Client: Which surface does this nanobody cover on its target, a DUF488 domain-containing protein from Cyanobacteriota?

Target: MLTSYYAVTPPETPGAICISRGMPHRTRYRRYWPLAPGKWFKSVSRATYLSRYRTILDALDPERVWAELYELAAGAEPILLCFESPQGFCHRRLAARWLASNLGVTVPEGRLENGRRITVAPW

Starting nanobody: EVQLVESGGGLVQAGESLRLSCAASGSTSNILQMGWYRQPPGKQREGVAAIIRGGYTSYAESVKGRFAISKANAKNTVYLQMNSLRPEDTAVYYCKVIYKGRDYWGQGTQVTVSS

In silico complex, binder last:
Amino acid sequence: MLTSYYAVTPPETPGAICISRGMPHRTRYRRYWPLAPGKWFKSVSRATYLSRYRTILDALDPERVWAELYELAAGAEPILLCFESPQGFCHRRLAARWLASNLGVTVPEGRLENGRRITVAPW
Amino acid sequence: EVQLVESGGGLVQAGESLRLSCAASGSTSNILQMGWYRQPPGKQREGVAAIIRGGYTSYAESVKGRFAISKANAKNTVYLQMNSLRPEDTAVYYCKVIYKGRDYWGQGTQVTVSS
């Protein structure tokens, strides 16, 4: 399982999953709503954002989330997508760390290039 | 460290069944995921089925209703029951285990389905 962002991950990419509230204009990514931030995501401070997103994660079962992401990926390795580049603030990093800490796994930032996994950053 | 032992591959005719087994040994307490991938001739490896800690399962769309994954927890063994086999199911089948942030792979077993 990876995190990535839309600019380097075309919609046809195997395992591509939107976890943002929106997606790029005229695209159709598979979507996983439980990991999306609330409607508040543009209207709060970063500190309030972190607190509210933690509340969302605390209400989820990490094993169930993991299984549902694999089901949605339909035989591919899941790639969790938001808009921001790796240098930007994004909830995908929080989701990756939450999965890693609860499940004893790694969910790094990366992308697929010619079917090969490229790891860009460990979270 | 995890060691994987696979069995149950072979040659069968279309419409027949096979059962694959994969036994995990070594440091195997609280395995997150056990499952099966396949590599068809000349194609990329693709996921087939997985069983996750907590009893959750996932299937590739092409095998839903024909394949069933199960686990014998006392043995850390995963099974793939493959029913109604088709020529397009011909592949090398690999066992995969996810344990403590690492992927472990078996050596693969050949499944060949003739028409």

Consultant: Numbering each chain sequentially, it covers the target's helical stretch from Glu63 to Glu71, the loop around Glu77, and a patch at Leu103 and Gly104. Every statement about binding here is inferred from computed structures, with nothing measured.

Client: The first round gives the binder tyrosine in place of Arg53, glycine in place of Ser58 and arginine in place of Gly101. What happens?

Consultant: Predicted affinity falls sharply. Arg53's salt bridge to target Glu63 is forfeited, but with no reliable pose, blame cannot be assigned.

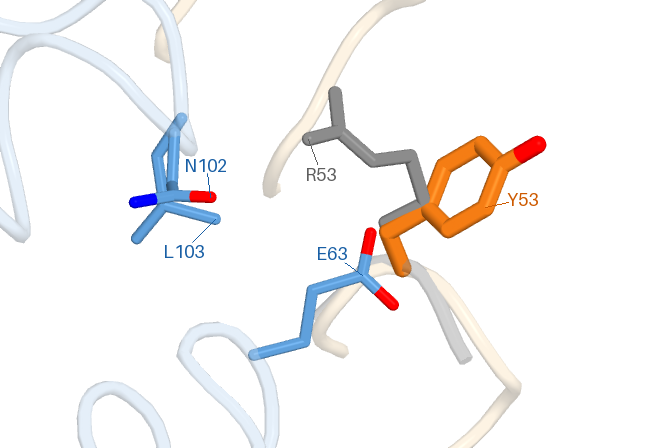
Tyrosine in place of Arg53, overlaid on the earlier pose near target Glu63, with old side chain gray, new orange and target blue. The close-ups each come from a single predicted structure, whose polar contacts are dashed; the text goes by what most predictions agree on, which may be fewer bonds.

Client: What about phenylalanine in place of Leu32, threonine in place of Ile52 and glutamate in place of Asp103?

Consultant: These are predicted to boost binding greatly, and all enter the current lead. In CDR1, Phe32 keeps leucine's contacts with target Trp66 and Leu103 and adds Glu63 and Val105, plausibly filling a largely hydrophobic patch better. In CDR2, Thr52 trades packing against target Trp66 and Ala67 for packing and a hydrogen bond with Glu63. That glutamate also gains a bond to binder Gly54's backbone, while losing binder Arg53. The new Glu103 makes no lasting contact.

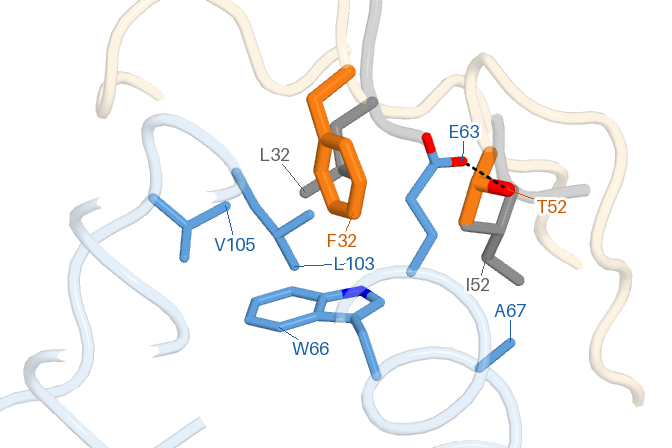
Phenylalanine in place of Leu32 and threonine in place of Ile52, beside target Glu63, Trp66 and Leu103.

Client: And asparagine in place of Phe32, with tryptophan in place of Ile98?

Consultant: The pair is predicted to be very harmful, and no dependable pose emerges. Losing Phe32's ring may matter, as may enlarging CDR3's Ile98, which only grazes target Trp66 and Val105.

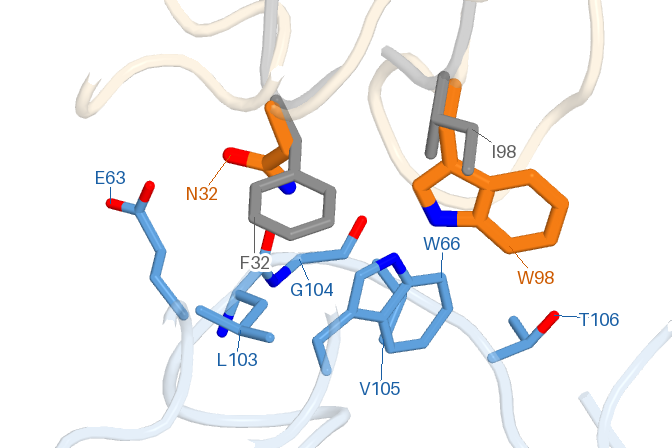
Asparagine in place of Phe32 and tryptophan in place of Ile98, overlaid on the earlier pose near target Trp66 and Val105.

Client: Asparagine in place of Tyr59 and histidine in place of Lys100?

Consultant: This round is predicted to be neutral, so the current lead stays. Position 59 bonds to target Glu71 through its backbone, which asparagine preserves, and either residue at 100 merely brushes target Gly104.

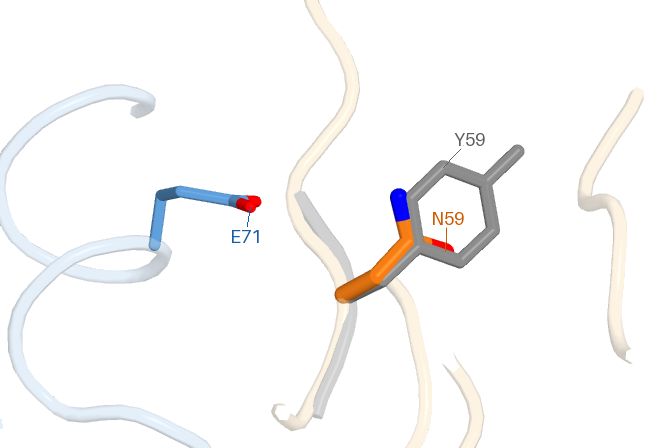
Asparagine in place of Tyr59, beside target Glu71.

Client: How about lysine in place of Thr52 and arginine in place of Ser58?

Consultant: Predicted affinity drops steeply, leaving the pose uncertain. Thr52 bonds to target Glu63, and Ser58 lies against target Tyr70 and Glu71. Long cations may fit poorly despite the nearby acids.

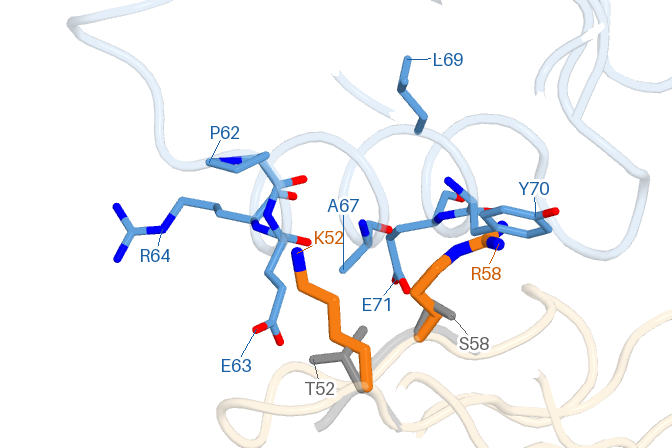
Lysine in place of Thr52 and arginine in place of Ser58, overlaid on the earlier pose near target Glu63 and Glu71.

Client: Aspartate in place of Ser58, with asparagine in place of Gly101?

Consultant: That is predicted to be strongly deleterious. Aspartate might repel target Glu71. Without a trustworthy pose, the fate of Gly101's backbone bond to target Gly104 is unknown.

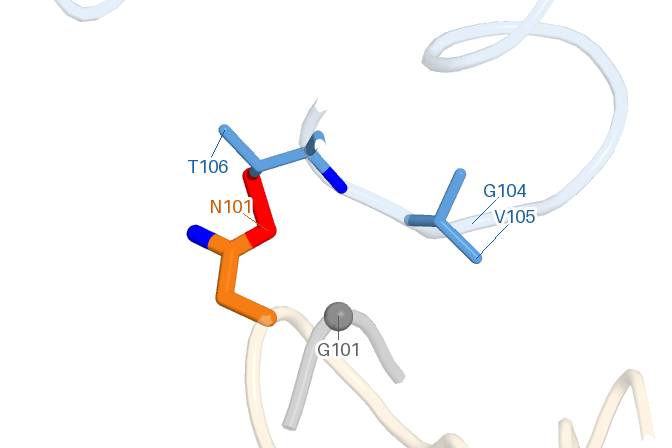
Asparagine in place of Gly101, near target Gly104, Val105 and Thr106.

Client: What follows from methionine in place of Gln33 and phenylalanine in place of Tyr56?

Consultant: They are predicted to diminish binding. Two hydrogen bonds disappear, Gln33's to target Trp66 and Tyr56's to target Asp61. Binder Arg53 regains its salt bridge, but binder Glu103 now sits near the like-charged target Glu77.

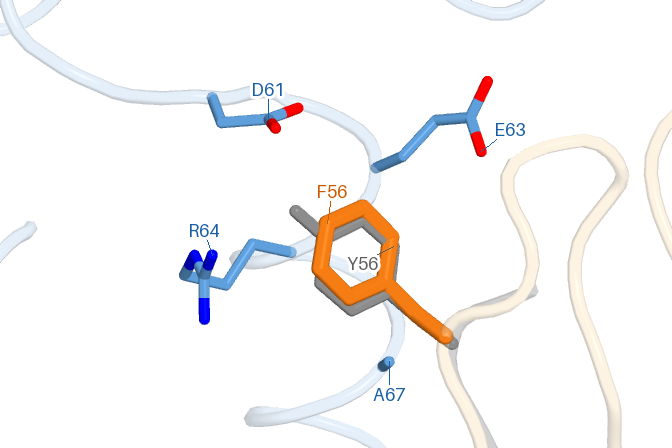
Phenylalanine in place of Tyr56, beside target Asp61, Glu63 and Arg64.

Client: Tryptophan in place of Phe32 and asparagine in place of Ser58?

Consultant: Predicted affinity falls a long way. Both positions keep their partners, while binder Tyr56 and Lys64 lose packing against target Asp61 and Glu71, respectively. The contacts hardly explain so large a drop.

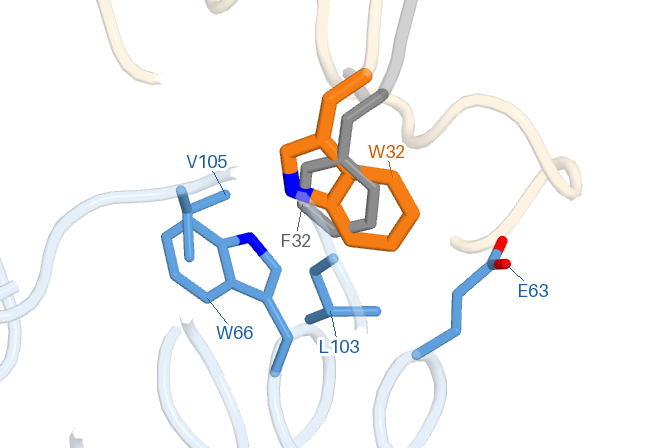
Tryptophan in place of Phe32, beside target Trp66, Leu103 and Val105.

Client: And serine in place of Phe32, with phenylalanine in place of Tyr59?

Consultant: Together they are predicted to be very harmful. Ser32 bonds to the backbone of target Leu103 but loses the ring's packing. Position 59 keeps its backbone bond, making the missing ring the likelier cause.

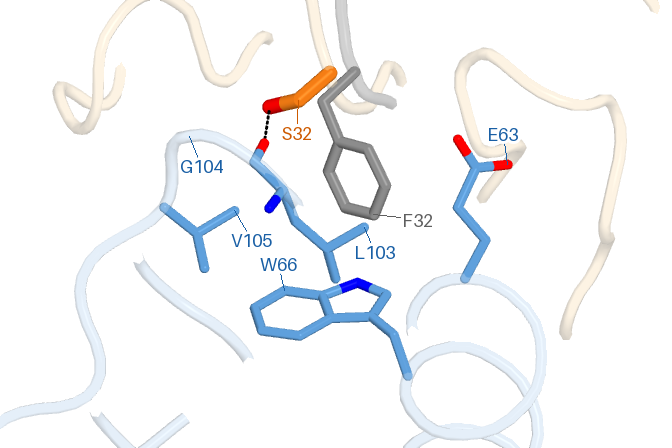
Serine in place of Phe32, near target Trp66 and Leu103.

Client: Threonine in place of Phe32, glutamine in place of Ser58 and leucine in place of Tyr59?

Consultant: Modelled binding diminishes greatly, with no credible pose. Threonine probably cannot cover target Trp66 and Leu103 as phenylalanine does, though either substitution beside target Glu71 could contribute.

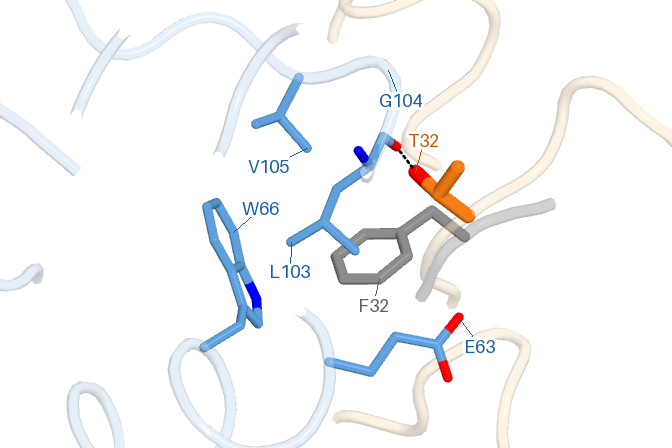
Threonine in place of Phe32, near target Trp66, Leu103 and Val105.

Client: What of asparagine in place of Phe32, alanine in place of Gly54 and glutamine in place of Gly55?

Consultant: This set is predicted to be highly deleterious. Asn32 only skims target Leu103. Ala54 retains the backbone bond to target Glu63, and position 55 loses just a glancing contact, again implicating the lost ring.

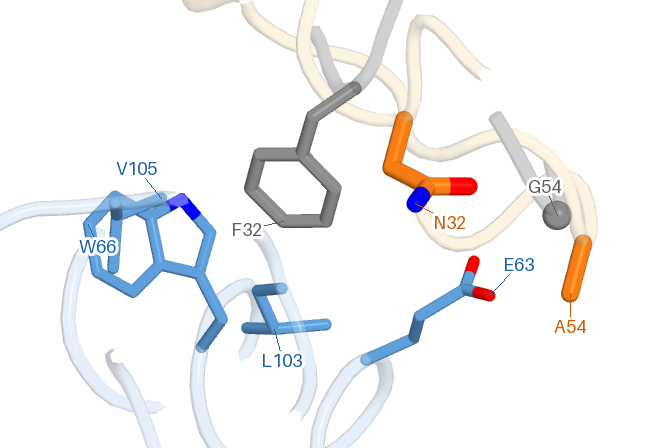
Asparagine in place of Phe32 and alanine in place of Gly54, near target Glu63 and Leu103.

Client: Lysine in place of Gln33 and histidine in place of Gly54?

Consultant: Expected affinity plunges, and the binder cannot be placed reliably. The original residues hydrogen-bond to target Trp66 and Glu63, respectively; added charge or bulk may disrupt that.

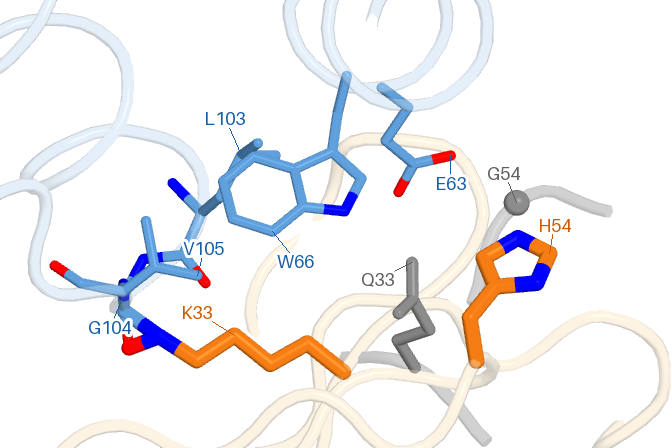
Lysine in place of Gln33 and histidine in place of Gly54, near target Glu63 and Trp66.

Client: How about tyrosine in place of Ser58 and lysine in place of Gly101?

Consultant: The pair is predicted to be beneficial and joins the current lead. In CDR2, Tyr58 keeps target Tyr70 and Glu71 and also reaches Ala67. In CDR3, Lys101 retains the backbone bond to target Gly104 and adds packing along Gly104, Val105 and Thr106. Broader coverage probably helps, though neither substitution is isolated.

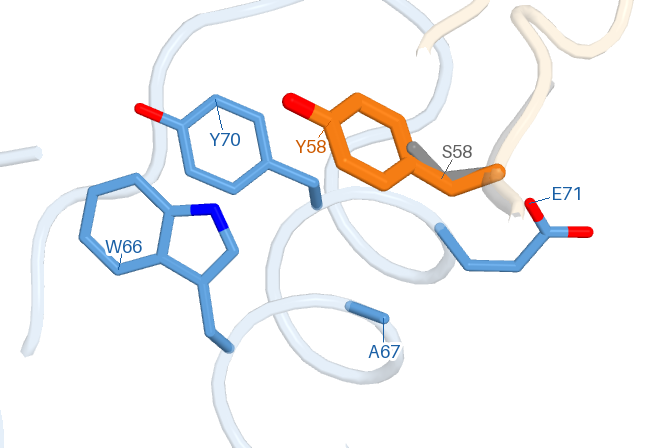
Tyrosine in place of Ser58, beside target Ala67, Tyr70 and Glu71.

Client: Tyrosine in place of Phe32, serine in place of Thr52 and tyrosine in place of Gly54?

Consultant: Predicted affinity falls heavily, without a convincing pose. An extra hydroxyl may suit Phe32's hydrophobic surroundings poorly, or the other changes may disturb the bonds to target Glu63.

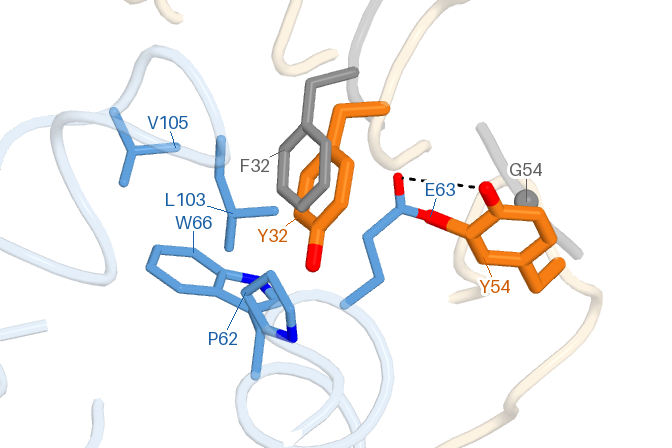
Tyrosine in place of both Phe32 and Gly54, near target Glu63 and Trp66.

Client: And serine in place of Thr52, with phenylalanine in place of Tyr56?

Consultant: These are predicted to be harmful. Ser52 still bonds to target Glu63 but stops packing against it, while Phe56 loses the bond to target Asp61 and contact with Ala67. Binder Arg53's returning salt bridge apparently cannot compensate.

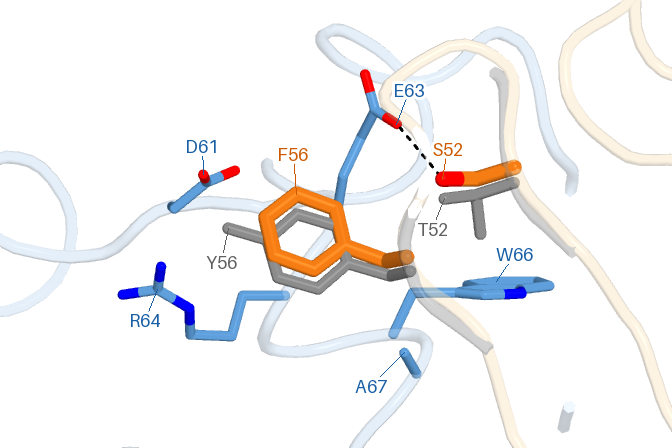
Serine in place of Thr52 and phenylalanine in place of Tyr56, beside target Asp61 and Glu63.

Client: Tryptophan in place of Gln33 and lysine in place of Tyr56?

Consultant: They are predicted to diminish binding severely. The pose is unresolved, but tryptophan may crowd target Trp66, and lysine may not reproduce Tyr56's broad packing around target Arg64.

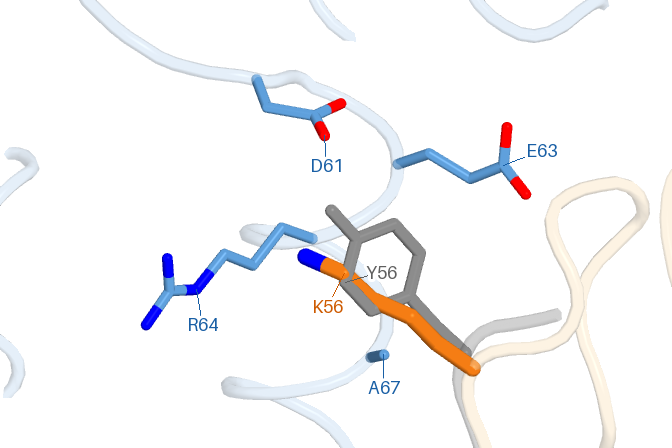
Lysine in place of Tyr56, overlaid on the earlier pose near target Asp61 and Arg64.

Client: What about isoleucine in place of Thr52, serine in place of Gly54 and glycine in place of Lys101?

Consultant: Computed affinity falls. Ile52 regains packing against target Trp66 and Ala67 but cannot hydrogen-bond to Glu63, and Gly101 keeps only its backbone bond. Those losses seemingly outweigh new links from binder Ser54 and Arg53 to target Glu63.

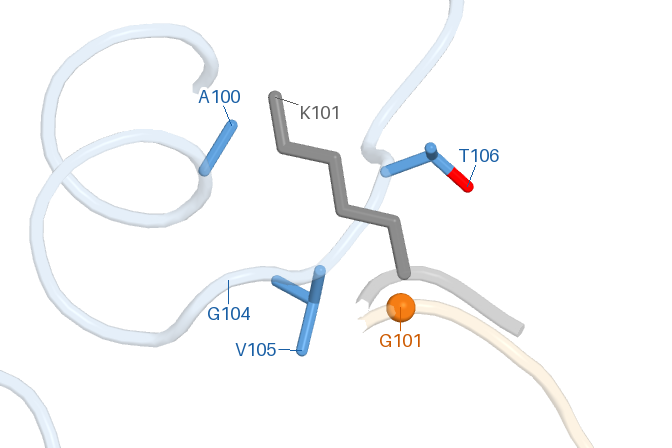
Glycine in place of Lys101, beside target Gly104, Val105 and Thr106.

Client: Tryptophan in place of Gln33, lysine in place of Tyr58 and serine in place of Lys101?

Consultant: This round is predicted to be strongly deleterious, yielding no reliable pose. It replaces side chains touching target Trp66, Tyr70 and Val105 at once, so the cause stays open.

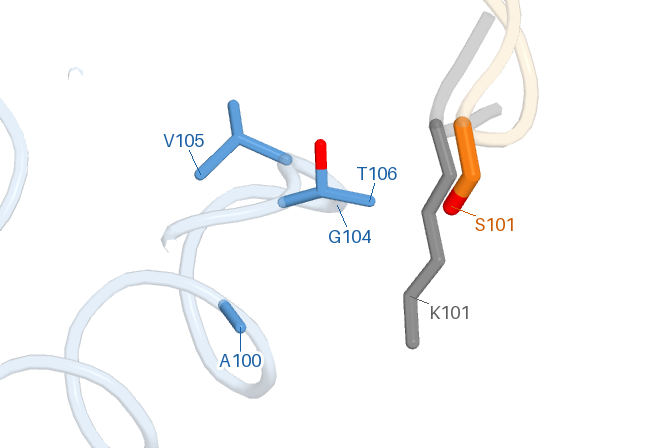
Serine in place of Lys101, overlaid on the earlier pose near target Gly104, Val105 and Thr106.

Client: Which design comes out best overall?

Consultant: The one carrying Phe32, Thr52, Tyr58, Lys101 and Glu103, with a confidently modelled interface and predicted binding far better than the start: EVQLVESGGGLVQAGESLRLSCAASGSTSNIFQMGWYRQPPGKQREGVAAITRGGYTYYAESVKGRFAISKANAKNTVYLQMNSLRPEDTAVYYCKVIYKKREYWGQGTQVTVSS

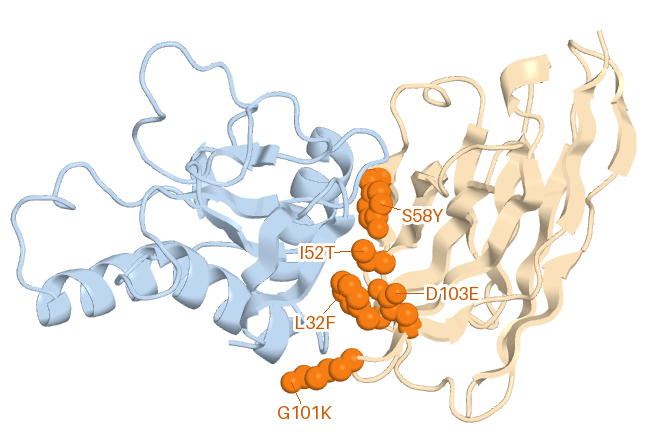
The whole final complex, target pale blue and binder pale orange, with side chains that differ from the start as orange spheres.

Client: So what does this target want from a binder?

Consultant: The predictions favor phenylalanine at 32 against target Trp66, Leu103 and Val105, alongside hydrogen-bonding side chains: Gln33 for target Trp66, Thr52 for target Glu63 and Tyr56 for target Asp61. They also favor Tyr58's ring along the helix together with Lys101's long side chain across the target's Gly104 loop. The framework contributes Tyr37, Gly47 and Lys64, engaging target Glu77, Gly75 and Glu71, respectively. Binder position 59, which uses its backbone, looks more tolerant.

Because substitutions come in groups, individual verdicts remain inferences. Still, the predictions disfavor small polar residues or larger aromatics at 32, replacing Gln33, removing Tyr56's hydroxyl, adding bulky rings at 54, and putting positive charges at 52, 56 or 58 simply because the target's helix is acidic.